Designing a minibinder for an HTH cro/C1-type domain-containing protein

Target sequence: MLLGERIRELRAEHGVLQRQLAALLEIDTPMFSKIERGDRRAKRTQVIQLAEYFKIDKNELLTLWLADKVLDAVEDEDELKHDAIEVAQKKIG

Starting minibinder: PSSVSKALKEKIIDDVVSALSKLVEESGPGAGSLEFYMQVDKIQENLIDYYAAGVSKVDKDVIIDLIVNTVQKFVADLEAALAQ

Predicted structure:
């Protein structure tokens, strides 16, 4: 998952452990691991908290977070997923 | 409901403890360093990938909970020992 991969990169770059970010978000460490792996979706507020912690533009993480939602919606649509995304892209401009 | 047997849970715990004990031995004075914790994280993720491959969502949740909590308990015990 795009958000989780980015969070793992940021965590490695900053030398931060999963339990430290779990404490920041006020969740247990297994739940943070699931969010980072993409098995659970973070709340929008949690994504913003992570961006503030890492001192990066929140829109970077929120864009990945939204992209993950789009990818989940079309995950099993191998024949139509490209067309569906193209139609949606044209509609939003 | 979860289909993760007691025997599988015990095997998973044993594998976590064995891998982390070996890492502590190999790290020597470096146990408890940032580099050590980055390796703990890598071991945790590799064991999750191995045991959760192809399992149901319910079983995956159980396996992640078990591995992460076992790692956390091991690390807590290690940190207590290092504080002596």
């Amino acid at each position: 998952m795009l958000l989780g991969e980015r969070i793992r990169e940021l965590r490695a770059e900053h030398g931060v452990l999963q339990r430290q970010l779990a404490a920041l978000l006020e969740i247990d460490t297994p739940m943070f691991s699931k969010i980072e792996r993409g098995d659970r979706r973070a709340k929008r507020t949690q994504v913003i908290q992570l961006a503030e912690y890492f001192k990066i533009d929140k829109n970077e993480l929120l864009t990945l977070w939204l992209a993950d939602k789009v990818l989940d919606a079309v995950e099993d649509e191998d024949e139509l997923k490209h067309d569906a995304i193209e139609v949606a892209q044209k509609k939003i401009g | 409901p979860s289909s993760v047997s007691k025997a599988l849970k015990e095997k998973i715990i044993d594998d976590v403890v064995s891998a982390l004990s070996k890492l502590v031995e190999e790290s020597g004075p470096g146990a408890g360093s940032l580099e050590f914790y980055m390796q703990v994280d890598k071991i945790q993720e590799n064991l999750i990938d191995y045991y959760a491959a192809g399992v149901s969502k319910v079983d995956k949740d159980v396996i992640i909970d078990l591995i992460v909590n076992t790692v956390q308990k091991f690390v807590a015990d290690l940190e207590a020992a290092l504080a002596q």

All structures and outcomes here are computational predictions, not laboratory measurements.

1. Q: Is the binder worse after Y37W and D49Y than the incumbent, the best design so far? A: Yes, it is predicted to bind far worse. In the starting binder's helix 2, Tyr37 rests against target Leu17 and Asp49 forms a salt bridge with target Arg37. The variant has no reliable modelled placement. Added bulk or lost charge could be responsible, but the substitutions cannot be judged separately.

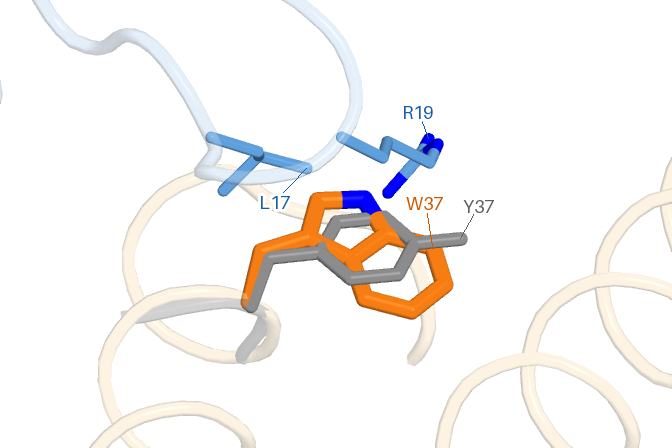
Y37W near target Leu17 and Arg19, with the old side chain gray, the new one orange and target residues blue. Only one of the repeated predictions is pictured each time, with dashes for its possible hydrogen bonds; the text follows the consensus of the predictions, so the two can differ.

2. Q: Does the variant with E45Q and N69Y at least equal the incumbent? A: No, its predicted binding falls short. In helix 2, Glu45 bridges to target Arg8 and Arg37, whereas neutral Gln only touches the first and hydrogen-bonds to the second. In helix 3, Asn69 grazes target Pro30, while Tyr packs against it and hydrogen-bonds to target Asp28. The lost salt bridges may outweigh these gains.

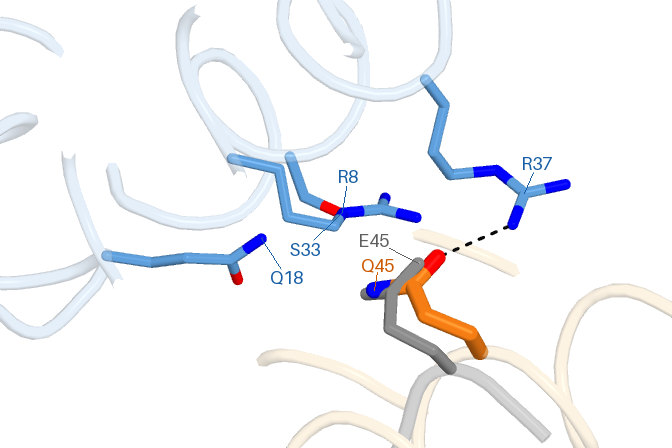
E45Q with target Arg8, Gln18, Ser33 and Arg37.

3. Q: What does D61P do to the strength of the complex? A: It is predicted to weaken it greatly. Asp61, in helix 3, lies against target Lys34 and pairs with target Arg40. With Pro, no dependable binding arrangement emerges. Proline removes the charge and lacks a backbone amide hydrogen, so it probably disturbs the helix too.

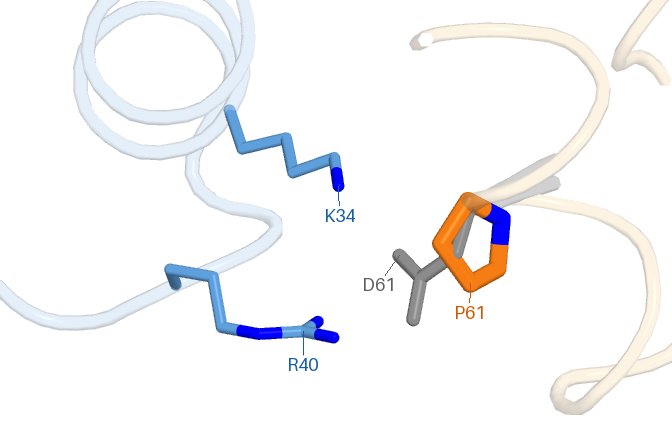
D61P overlaid on the earlier design's pose, with target Lys34 and Arg40.

4. Q: Would swapping in V75Y be an upgrade for binding? A: Yes, a predicted upgrade, and this variant becomes the incumbent. Both Val and Tyr at this helix 3 position only brush target Arg19. Aromatic rings can sit favorably beside arginine, but the contacts do not explain the gain.

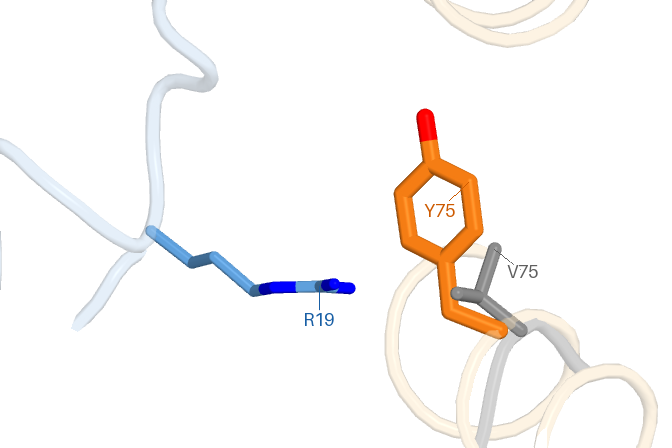
V75Y beside target Arg19.

5. Q: Does Y75I leave the binder worse than the incumbent? A: Yes, it is expected to bind worse, so Tyr75 stays. Ile also just skims target Arg19. Like the original Val, it is branched and aliphatic, hinting that this position prefers something about tyrosine that the contacts do not reveal.

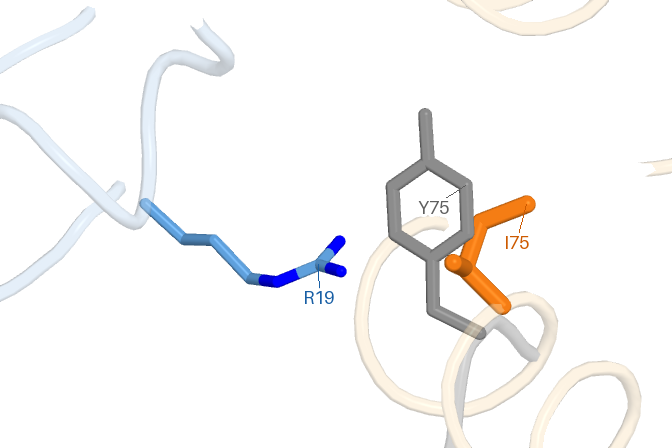
Y75I beside target Arg19.

6. Q: Does the D41E variant clear the bar set by the incumbent? A: Yes, it roughly matches it in predicted binding, though Asp41 is retained. Both acids at this helix 2 position pair with target Arg11. The longer Glu also reaches target Leu17 and Gln18, hydrogen-bonding to the latter's backbone. These additions bring no clear benefit, suggesting that the shared charge matters more than reach.

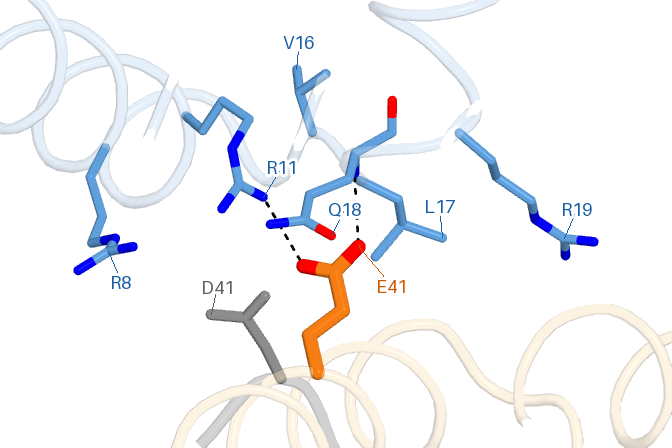
D41E with target Arg8, Arg11, Val16, Leu17, Gln18 and Arg19.

7. Q: How do D41N and E45D together affect the complex? A: They weaken it in the model. Neutral Asn41 gives up the salt bridge to target Arg11, making only glancing contact there and at target Gln18. Asp45 still pairs with target Arg8 and Arg37, though it packs less against Arg8. The lost charge is the likelier cause, but this variant cannot establish that.

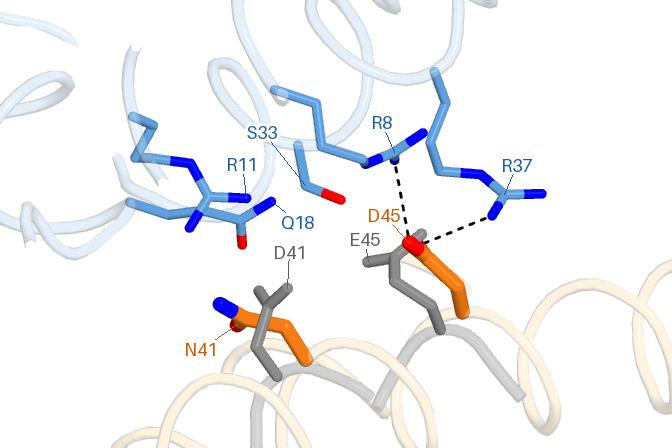
E45D and D41N with target Arg8, Arg11, Gln18, Ser33 and Arg37.

8. Q: Suppose D49P is swapped in. Is that an upgrade? A: No, it is a large predicted downgrade. The salt bridge from binder Asp49 to target Arg37 gives way to a faint touch. Binder Lys60 no longer sits near that like-charged arginine, but any relief is probably outweighed by the lost bridge and by proline straining helix 2.

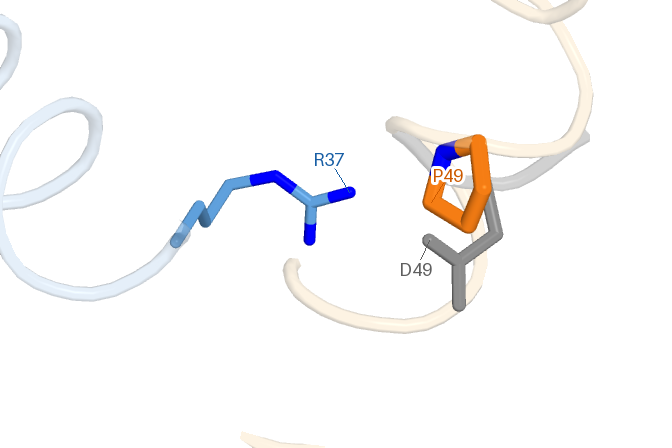
D49P beside target Arg37.

9. Q: Is the binder worse after D61N? A: Yes, its computed binding is weaker. In the incumbent, Asp61 forms salt bridges with both target Lys34 and Arg40. Asn still rests on Lys34 but makes neither bridge. Because the two side chains are so similar in shape, the negative charge appears to be what counts.

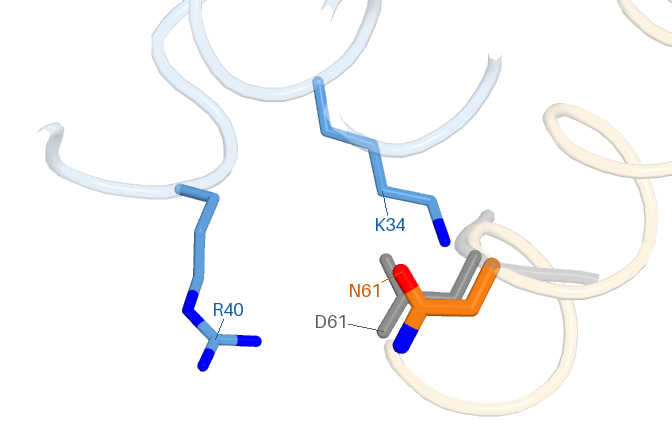
D61N with target Lys34 and Arg40.

10. Q: Is the variant with P29E and A81K at least as good as the incumbent? A: Yes, it surpasses it in the prediction, and both substitutions carry forward. Neither binder position, 29 in a loop or 81 in helix 3, touches the target consistently before or after. Binder Glu45 gains packing against target Arg37, so the effect may be indirect, and neither substitution can be credited alone.

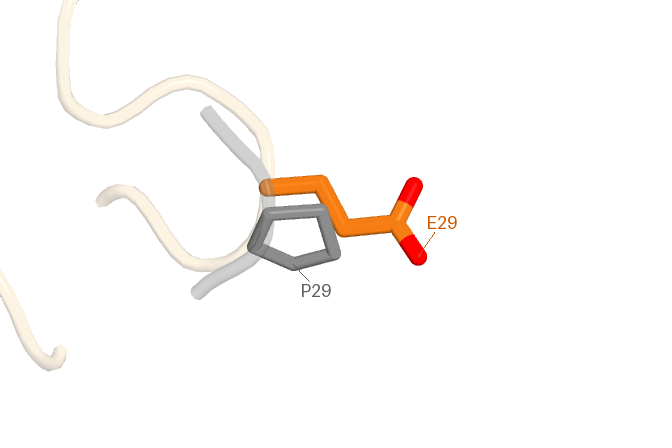
P29E, with no target residue close enough to draw.

11. Q: What do Y37V and D61N do to the strength of the complex? A: They are predicted to weaken it. Binder Val37 keeps the contact Tyr makes with target Leu17. Asn61 trades the salt bridges to target Lys34 and Arg40 for a hydrogen bond to Arg40. D61N is already unfavorable alone, so the effect of Y37V remains uncertain.

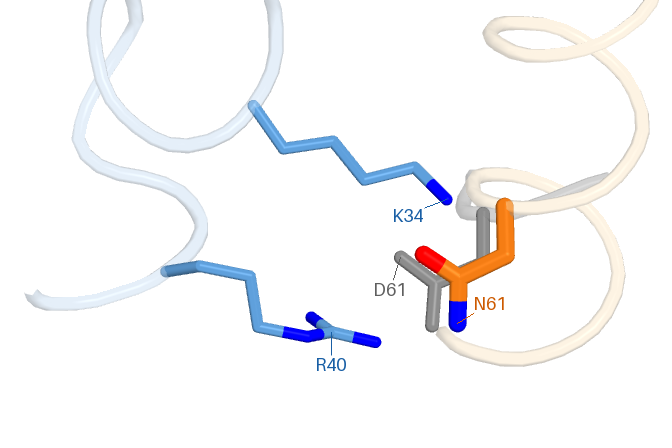
D61N with target Lys34 and Arg40.

12. Q: Would Y50K be an upgrade for binding? A: No, the prediction is more of a wash, and Tyr50 stays. Neither side chain at this helix 2 position has lasting contact with the target, which may explain the tolerance. Binder Lys57 is no longer close to like-charged target Arg40, with no evident benefit.

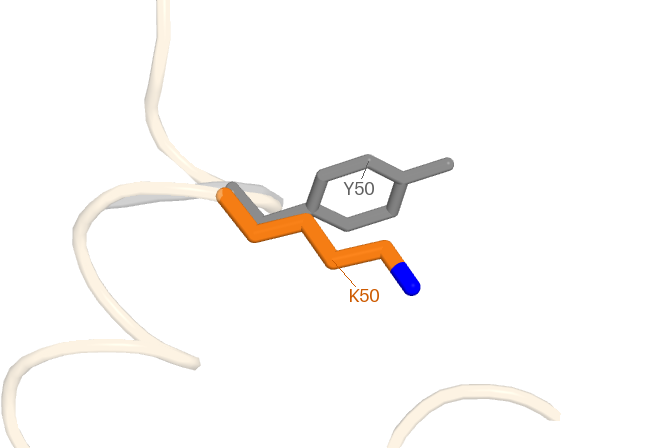
Y50K, with no target residue within drawing range.

13. Q: Does Y75W make a worse binder than the incumbent? A: Yes, far worse by prediction. Where Tyr75 only grazes target Arg19, Trp packs against both Arg19 and target Leu17. Binder Glu45 also ends up near target Glu36, a like-charge pairing. The larger ring may shift the binder unfavorably, so more contact need not mean a better fit.

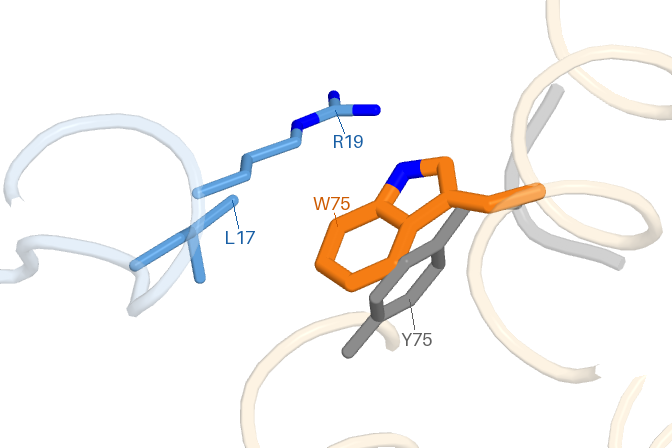
Y75W with target Leu17 and Arg19.

14. Q: Does the V40A variant meet the incumbent's standard? A: Yes, its modelled binding exceeds it, and it becomes the incumbent. Neither Val nor Ala at this helix 2 position steadily contacts the target, so contacts offer no explanation. Alanine favors helices more than valine does and may steady the segment carrying binder Asp41 and Glu45.

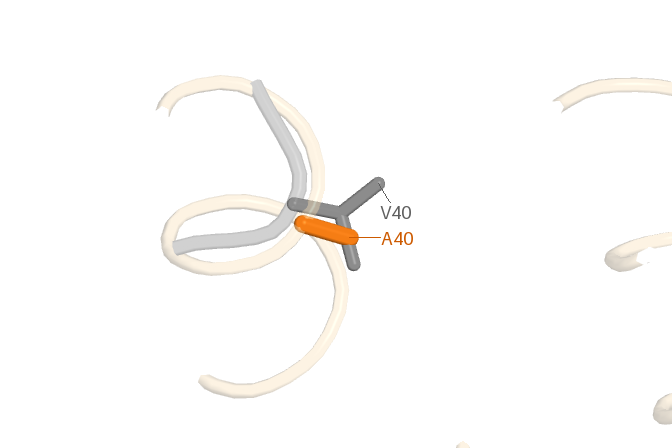
V40A, with no target residue near enough to show.

15. Q: What does E45D alone do to the complex? A: Nothing notable to its predicted strength, and Glu45 is kept. The shorter acid preserves the salt bridges to target Arg8 and Arg37. This tolerance supports the inference that D41N causes the loss in variant 7, although the surrounding design differs.

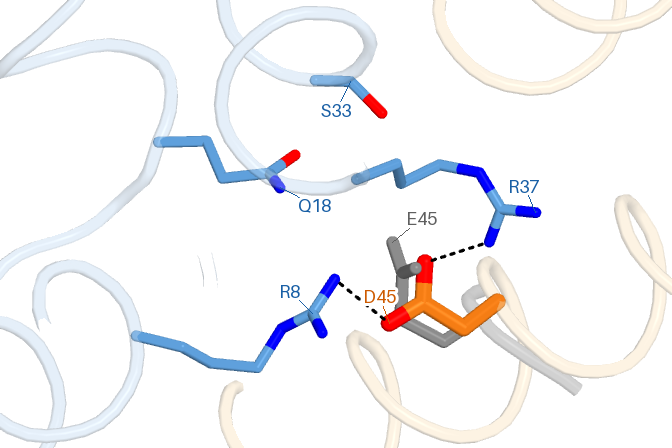
E45D with target Arg8, Gln18, Ser33 and Arg37.

16. Q: Is swapping in I48E an upgrade? A: No, it is a steep predicted downgrade. Ile48, in helix 2, packs against target Arg37, and with Glu the model finds no trustworthy pose. An acid might seem to suit arginine, but here it probably sacrifices nonpolar packing and crowds the binder's acidic Glu45 and Asp49.

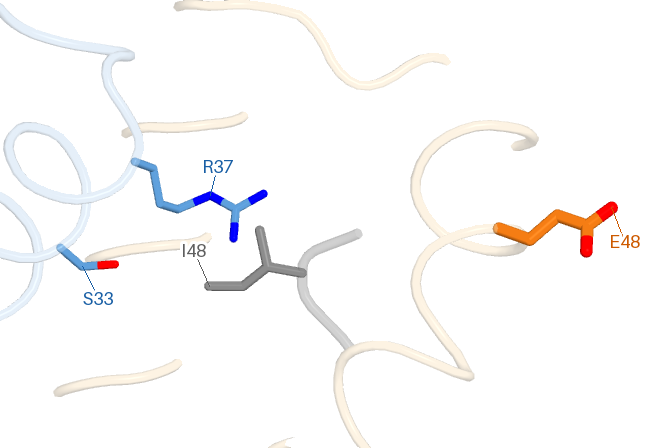
I48E overlaid on the earlier design's pose, with target Ser33 and Arg37.

The best design is variant 14, carrying P29E, V40A, V75Y and A81K. It is predicted to bind far better than the start, with a confidently modelled interface.

Final sequence: PSSVSKALKEKIIDDVVSALSKLVEESGEGAGSLEFYMQADKIQENLIDYYAAGVSKVDKDVIIDLIVNTVQKFYADLEAKLAQ

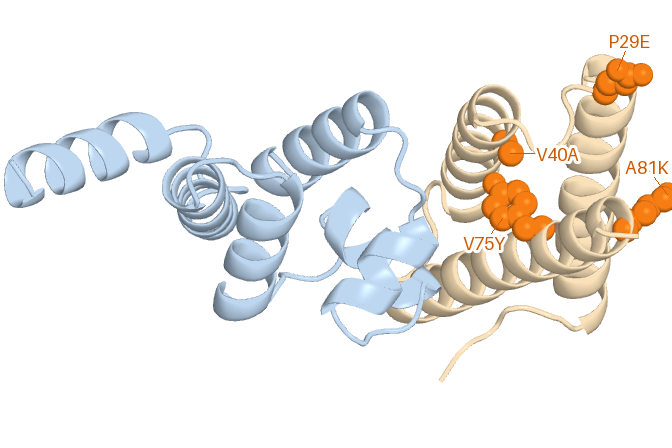
The final complex, with the target pale blue, the binder pale orange and side chains that differ from the start as orange spheres.

For this target, the predictions favor acids on binder helices 2 and 3 facing its basic residues. Position 41 pairs with target Arg11, 45 with Arg8 and Arg37, 49 with Arg37, and 61 with Lys34 and Arg40. Asp and Glu both serve at 41 and 45. Binder Asp65 and Glu79 add bridges to target Lys34 and Arg19, though neither is varied here.

Packing comes from binder Ile48 on target Arg37 and binder Tyr37 on target Leu17, along with the untested Leu34, Ile64 and Val68. At binder position 75, the predictions prefer Tyr to Val, Ile or Trp. Away from the interface, they favor Ala40 and the Glu29 and Lys81 pair. They disfavor neutralizing the interface acids, placing proline at 49 or 61, and replacing nonpolar Ile48 with an acid.